Antibody Fv variants against human SRSF11

A phenylalanine on a helix of human serine/arginine-rich splicing factor 11 (SRSF11) lies at the centre of the site considered here, surrounded by the heavy-chain loops of an antibody Fv. All structures and mutation effects below are computed predictions, not measurements.

Target sequence: EVIQVTNVSPSASSEQMRTLFGFLGKIDELRLFPPDDSPLPVSSRVCFVKFHDPDSAVVAQHLTNTVFVDRALIVVPYAEG

Starting Fv: VH: QVQLVESGGGVVQPGRSLRLSCAASGFTFSRYAMHWVRQAPGKGLEWVAIISFQGINEFYADSVKGRFTISRDNSKNTLYLQMNGLRAEDTAVYYCAKDQYMAGFDYWGQGTLVTVSS VL: EIVLTQSPDFQSVTPKEKVTITCRASQSIGSWLHWYQQKPDQSPKLLIKYASRSFSGVPSRFSGSGSGTDFTLTINSLEAEDAAAYYCHQYDRYPWTFGPGTKVDIK

Co-folded model of the target and the binder:
């Protein structure tokens, strides 16, 4: 199961996102946009997380409206297409 | 009112085992990662272990890997530390700590003393 | 592993004077550094998060600054209840390590 995480602080790298969402369960894949090495100045980032166990993705949605770094995350299910 | 209360400390001989408990109240326990942090008498803080919300992921400091096991029972709001093969250098006050989504450990228990001596 | 060092190890300070404590990381940790206060015979308490943001209820005399490898905790006017050990803590990458601590006493 995959989740989409939006409103991610630009100061959070893929390492911090992996640590935070690793609190929910084992991560199979994580992608952060723009990536860590992008020079683009952005006001927020978007992260996609694929969990090994789909139950972790359900629990992860409880992080919606949780302040991470400086702003509240939005965590929703994402269907791979 | 968040409370964390450790128990299970005591005096044990080297090579023996001890199980620590941390009773949590005042927050939704299952929504937070939990840590153990220890402090040898007169020394600084040393991170020991972390456990994820549902107990799926666990990580340990190198000094305790293979000997200590962190676990939790969310139905009882309790965090555990099983300490096997105890050594003199494991002598410390052991604290449980609540992780505020990587913003630091916002609540700590009072600690429980483990003394490993002959 | 990221090693944190703190300086000084110990300082004895007259009340109302400024206290400066430094923490240096062995490699860049951005702003992923937190500060804790531990008064004698007490559990640690979170003081500063993300290098510079005060935790709830922390007196305004406490402030933090820095990013990358060099961080500072400042007590602008020391009060008697501030006699404590102060620890920096990095949350950038596993394993999440603490500094060795700085003990502040009243002169």
């Amino acid at each position: 199961e995959v989740i989409q995480v939006t409103n991610v602080s630009p100061s959070a790298s893929s390492e911090q996102m992996r640590t935070l969402f690793g609190f929910l369960g084992k991560i199979d894949e994580l992608r952060l946009f723009p990536p860590d090495d992008s020079p683009l100045p952005v006001s927020s980032r978007v992260c996609f997380v694929k969990f090994h166990d789909p139950d972790s993705a359900v629990v992860a949605q409880h992080l919606t409206n949780t302040v991470f770094v400086d702003r509240a995350l939005i965590v929703v299910p994402y269907a791979e297409g | 009112q968040v409370q964390l209360v450790e128990s299970g400390g005591g005096v044990v001989q080297p090579g023996r085992s001890l199980r620590l408990s941390c009773a949590a109240s005042g927050f939704t326990f299952s929504r937070y990662a939990m840590h153990w942090v220890r402090q040898a008498p007169g020394k600084g803080l040393e991170w020991v272990a972390i456990i994820s919300f549902q107990g799926i992921n666990e990580f340990y400091a190198d000094s305790v890997k293979g000997r200590f096991t962190i676990s939790r029972d969310n139905s009882k709001n309790t965090l555990y530390l099983q300490m096997n093969g105890l050594r003199a250098e494991d002598t410390a006050v052991y604290y449980c700590a609540k992780d505020q989504y990587m913003a630091g450990f916002d609540y700590w228990g009072q600690g429980t003393l483990v003394t490993v001596s002959s | 592993e990221i090693v944190l060092t703190q300086s000084p190890d110990f300082q004895s300070v007259t009340p109302k004077e400024k206290v400066t404590i430094t923490c240096r990381a062995s490699q860049s940790i951005g702003s992923w550094l937190h500060w804790y206060q531990q008064k004698p015979d007490q559990s640690p308490k979170l003081l500063i998060k993300y290098a510079s943001r005060s935790f709830s209820g922390v007196p305004s005399r406490f402030s933090g600054s820095g990013s990358g490898t060099d961080f500072t905790l400042t007590i602008n006017s020391l009060e008697a209840e501030d006699a404590a050990a102060y620890y920096c803590h990095q949350y950038d990458r596993y394993p999440w390590t603490f500094g060795p601590g700085t003990k502040v006493d009243i002169k």

Antibody residues are marked HC (heavy chain) or LC (light chain) and numbered sequentially along each chain. At the start, the central phenylalanine, target F23, meets HC A33, I50, S52, F53, D99 and M102. The light chain covers target E15, Q16 and T19 on the same helix, along with target F68 and V69, where a strand runs into a loop. Each design is made from the baseline, meaning the best design so far, and is compared with it.

1. With HC F53Y, predicted binding to the target drops sharply. In the baseline, this CDR-H2 phenylalanine lies against target F23 and L24, and its backbone hydrogen-bonds to that of F23. The tyrosine design cannot be placed reliably on the target, so there are no new contacts to compare. One possible explanation is that the added hydroxyl finds neither room nor a polar partner on this hydrophobic surface. HC F53 stays.

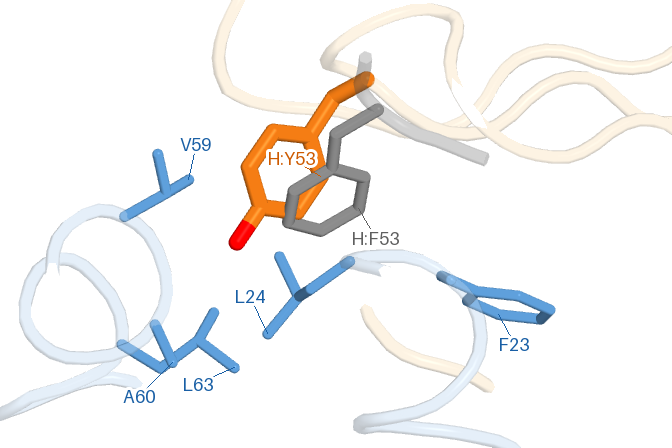
HC F53Y, with the old side chain in gray, the new one in orange, and target F23, L24, V59, A60 and L63 in blue. These views use one predicted model apiece and draw its polar contacts as dashes; the text counts only contacts that most of the models share.

2. The HC Q54Y design is judged about equivalent to the baseline in computed binding. The glutamine, also in CDR-H2, only grazes target F23, whereas tyrosine reaches target V59 and H62. Hydrogen bonds appear from HC R31 to target T66 and the H62 backbone, and from HC S52 to the target F23 backbone. However, HC F53 loses its backbone hydrogen bond, HC A33 leaves target F23, and HC I56 leaves target G25. These gains and losses may cancel, and the mutation is not kept.

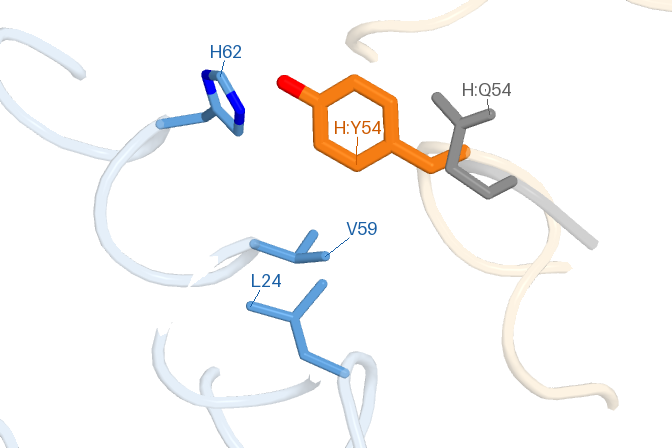
HC Q54Y near target L24, V59 and H62, with the old binder overlaid on the new pose.

3. HC Q54R is expected to make the Fv neither tighter nor looser than the baseline. In place of the glutamine's marginal contact, arginine hydrogen-bonds to target S56 and the backbone of target L24. Polar groups must give up bonds to water to pair with each other, which may be why these bonds bring no net benefit. The baseline is unchanged.

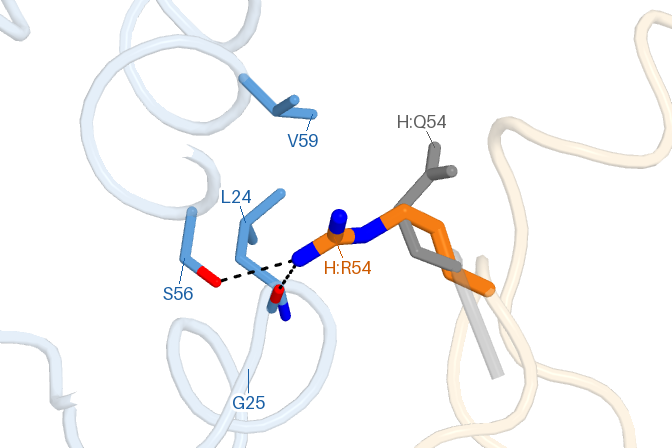
HC Q54R with target L24, G25, S56 and V59.

4. HC Q54F seems to enhance predicted affinity. Where glutamine hardly engages the target, phenylalanine rests on target V59, a hydrophobic helix residue. Burying these nonpolar surfaces together is the likely benefit. Tyrosine reaches the same valine without a gain, perhaps because its hydroxyl demands a different fit that disturbs neighbouring contacts. HC Q54F is carried forward in the new baseline.

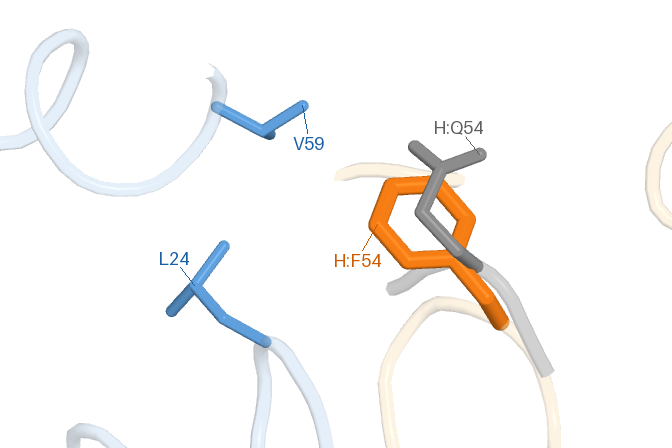
HC Q54F beside target L24 and V59.

5. Taken on its own, HC A33T appears to strongly disfavor modelled binding. The CDR-H1 alanine sits directly against target F23, and with threonine there the prediction yields no dependable complex. Threonine branches close to the backbone and carries a hydroxyl, so it plausibly crowds the space that the target ring occupies. The alanine is retained.

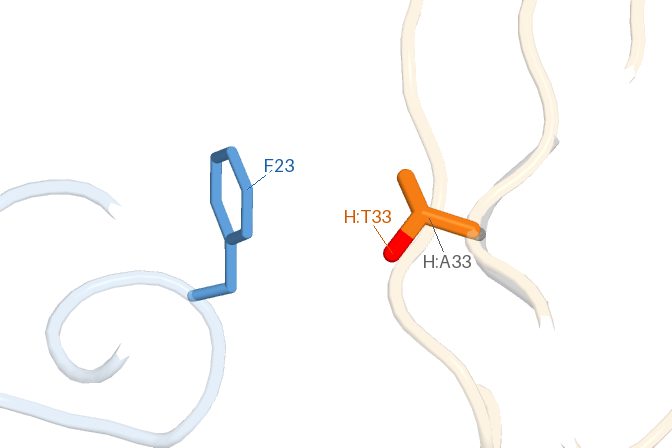
HC A33T and target F23, with the old binder superimposed on the new pose.

6. Versus the baseline, the LC D92Q design is predicted to be a much weaker binder. The CDR-L3 aspartate hydrogen-bonds to target Q16 through both its backbone and its side chain. Glutamine could in principle make similar bonds, but this design has no trustworthy bound arrangement to inspect, so the contacts leave the drop unexplained. The mutation is set aside.

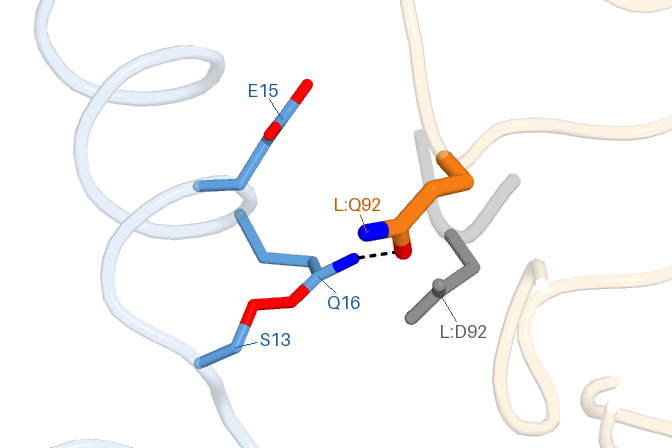
LC D92Q with target S13, E15 and Q16.

7. With HC R31S, computed binding holds steady. In the current baseline this CDR-H1 arginine just brushes target H62, and serine makes no lasting contact at all. A long, flexible side chain at the rim probably contributes little, which would explain why its length and charge can be removed so cheaply. The baseline keeps HC R31.

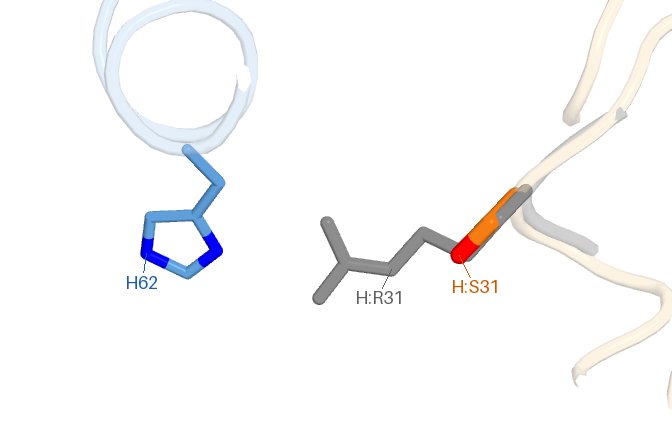
HC R31S and target H62.

8. The HC F59W design is judged better than the baseline in predicted binding. The CDR-H2 phenylalanine has no consistent contact with the target, while the larger tryptophan just reaches target G22. Glycine has no side chain and leaves the helix surface open to an approaching ring. So light a touch does not fully explain the gain, and the indole might also help by supporting nearby antibody residues. HC F59W joins HC Q54F in the baseline.

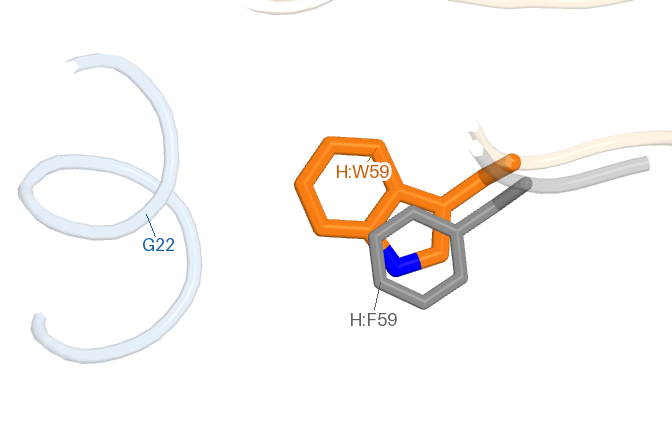
HC F59W and target G22.

9. LC R53H likely leaves the Fv neither tighter nor looser, according to the prediction. The CDR-L2 arginine hydrogen-bonds to the backbone of target V69 and lies against target D70. Histidine maintains neither interaction, and HC Y101 also loses touch with target L63. The arginine's contacts with this loop therefore seem dispensable, perhaps because water readily replaces them. The mutation is not carried forward.

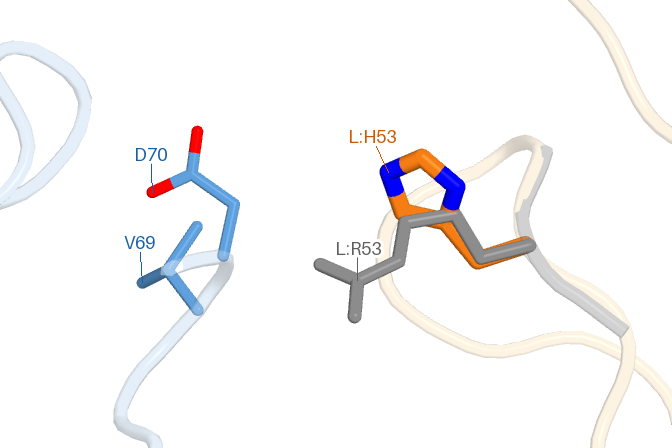
LC R53H with target V69 and D70.

10. HC Y101V seems to diminish modelled affinity. The CDR-H3 tyrosine spans target L20, L63 and T66, bridging helix and strand residues. Valine keeps only the T66 contact, and HC D99 also comes away from target F23. Hydrophobic character alone appears insufficient here: the side chain probably needs the reach and breadth of a ring to cover the leucines. HC Y101 stays.

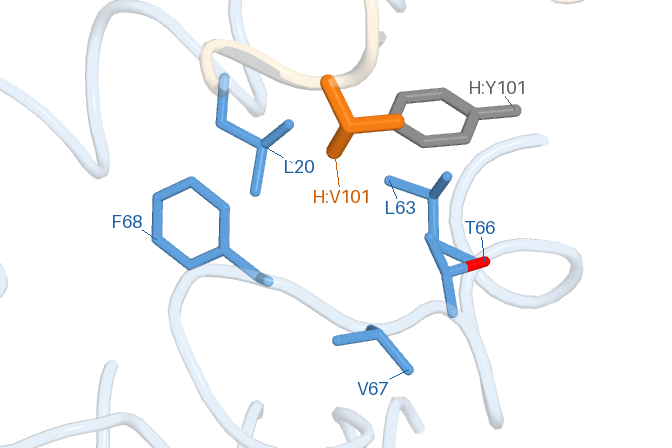
HC Y101V among target L20, L63, T66, V67 and F68.

11. Taken on its own, LC D92Y appears to favor binding in the prediction. The backbone hydrogen bond to target Q16 survives, while the aspartate's side-chain hydrogen bond gives way to a tyrosine lying against that same glutamine. Neither a negative charge nor a short side chain seems necessary, then. Given the poor result for LC D92Q, the advantage may come from a rigid, flat packing surface that a flexible amide side chain cannot supply. LC D92Y enters the baseline.

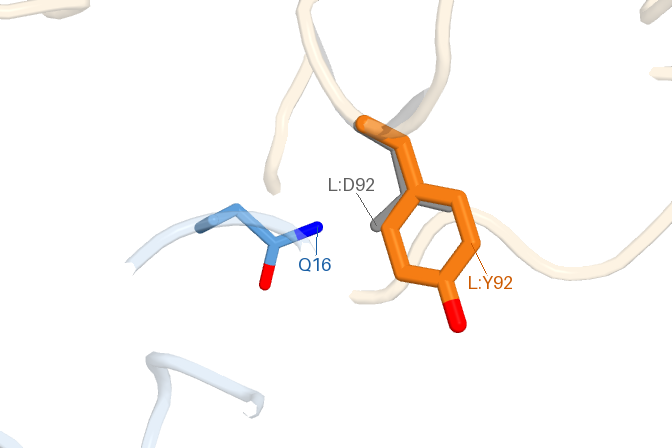
LC D92Y beside target Q16.

12. Versus the baseline, the HC F53A design is expected to be the weaker binder. Alanine preserves the backbone hydrogen bond with target F23 and still touches target L24, but the packing against F23 is gone. HC I56 also leaves target G25, and LC W32 and LC R53 lose their hydrogen bonds to the backbones of target S11 and V69, respectively. New contacts from HC R31 to target V59 and H62 apparently do not compensate. Together with HC F53Y, this suggests a spot that needs filling with a plain nonpolar ring. HC F53 is retained.

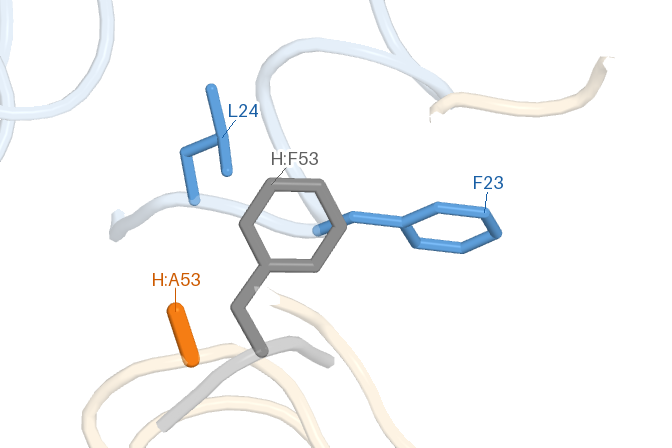
HC F53A with target F23 and L24.

13. With LC W96L, modelled binding drops. The CDR-L3 tryptophan rests against target T19, whereas the smaller leucine has no stable hold on the target. LC R93 gains a salt bridge with target E15, and LC Y94 now meets target T19. These additions seem a poor substitute for the broad indole, which probably fills the space beside the helix more completely. The baseline keeps LC W96.

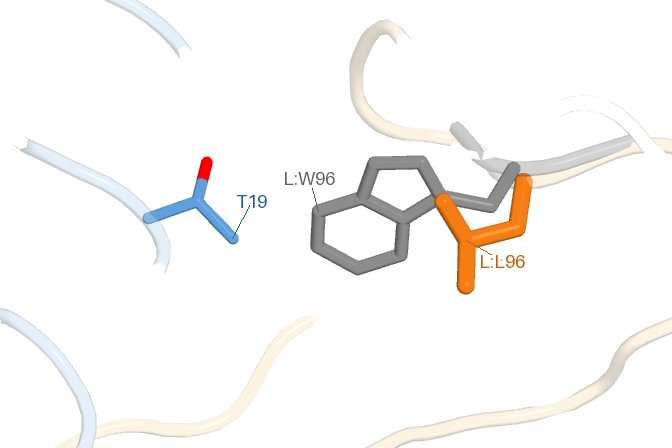
LC W96L and target T19.

14. The HC M102H design is judged far worse than the baseline in computed binding. The CDR-H3 methionine nestles among target Q16, T19, L20, F23 and F68, and histidine touches the very same residues. Elsewhere, HC R31 picks up target H62, HC F54 picks up target L24, and LC R93 forms a salt bridge with target E15. Packing is lost between HC D99 and target F23, LC W32 and target A12, and LC Y92 and target Q16. The likely problem is chemical fit: flexible, nonpolar methionine can conform to this largely hydrophobic pocket, while a rigid imidazole buries nitrogens that need hydrogen-bond partners. HC M102 stays.

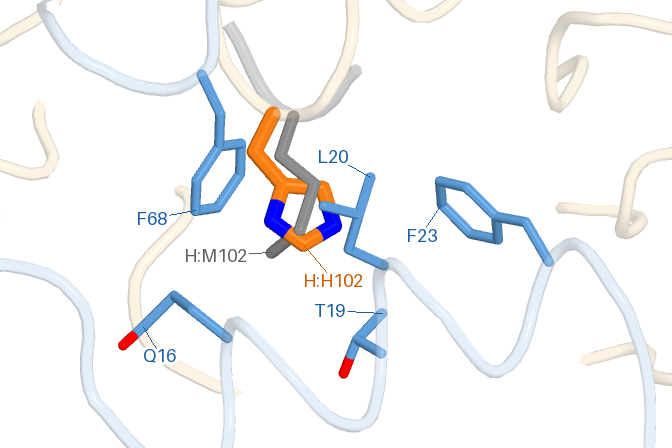
HC M102H among target Q16, T19, L20, F23 and F68.

The best design overall is design 11, which carries HC Q54F, HC F59W and LC D92Y. It is predicted to bind far better than the starting Fv, and its interface is modelled with confidence.

Final Fv: VH: QVQLVESGGGVVQPGRSLRLSCAASGFTFSRYAMHWVRQAPGKGLEWVAIISFFGINEWYADSVKGRFTISRDNSKNTLYLQMNGLRAEDTAVYYCAKDQYMAGFDYWGQGTLVTVSS VL: EIVLTQSPDFQSVTPKEKVTITCRASQSIGSWLHWYQQKPDQSPKLLIKYASRSFSGVPSRFSGSGSGTDFTLTINSLEAEDAAAYYCHQYYRYPWTFGPGTKVDIK

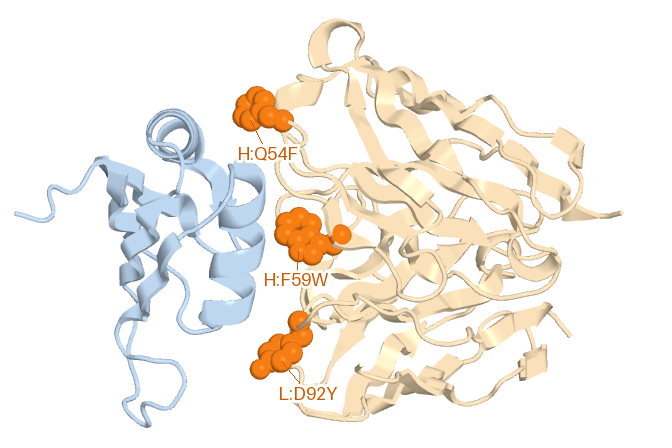
The whole final complex, with the target in pale blue, the Fv in pale orange and the side chains that differ from the start as orange spheres.

The predictions favor a binder that fits closely around target F23 and covers the hydrophobic surface next to it. That core calls for a small side chain at HC 33, a plain phenyl ring at HC 53, a large ring at HC 101 to reach target L20 and L63, and a flexible nonpolar side chain at HC 102 between the helix and target F68. Around it, the favored residues are aromatic: HC F54 on target V59, HC W59 near target G22, LC Y92 on target Q16 and LC W96 on target T19. HC 31 and LC 53 tolerate the replacements tried.

The predictions argue against adding polarity or bulk in the core at HC 33, 53 or 102, shrinking the rings at HC 53, HC 101 or LC 96, and placing glutamine at LC 92. Extra hydrogen bonds or salt bridges at the rim do not by themselves signal better predicted binding, and well-fitted nonpolar packing appears to matter more at this site.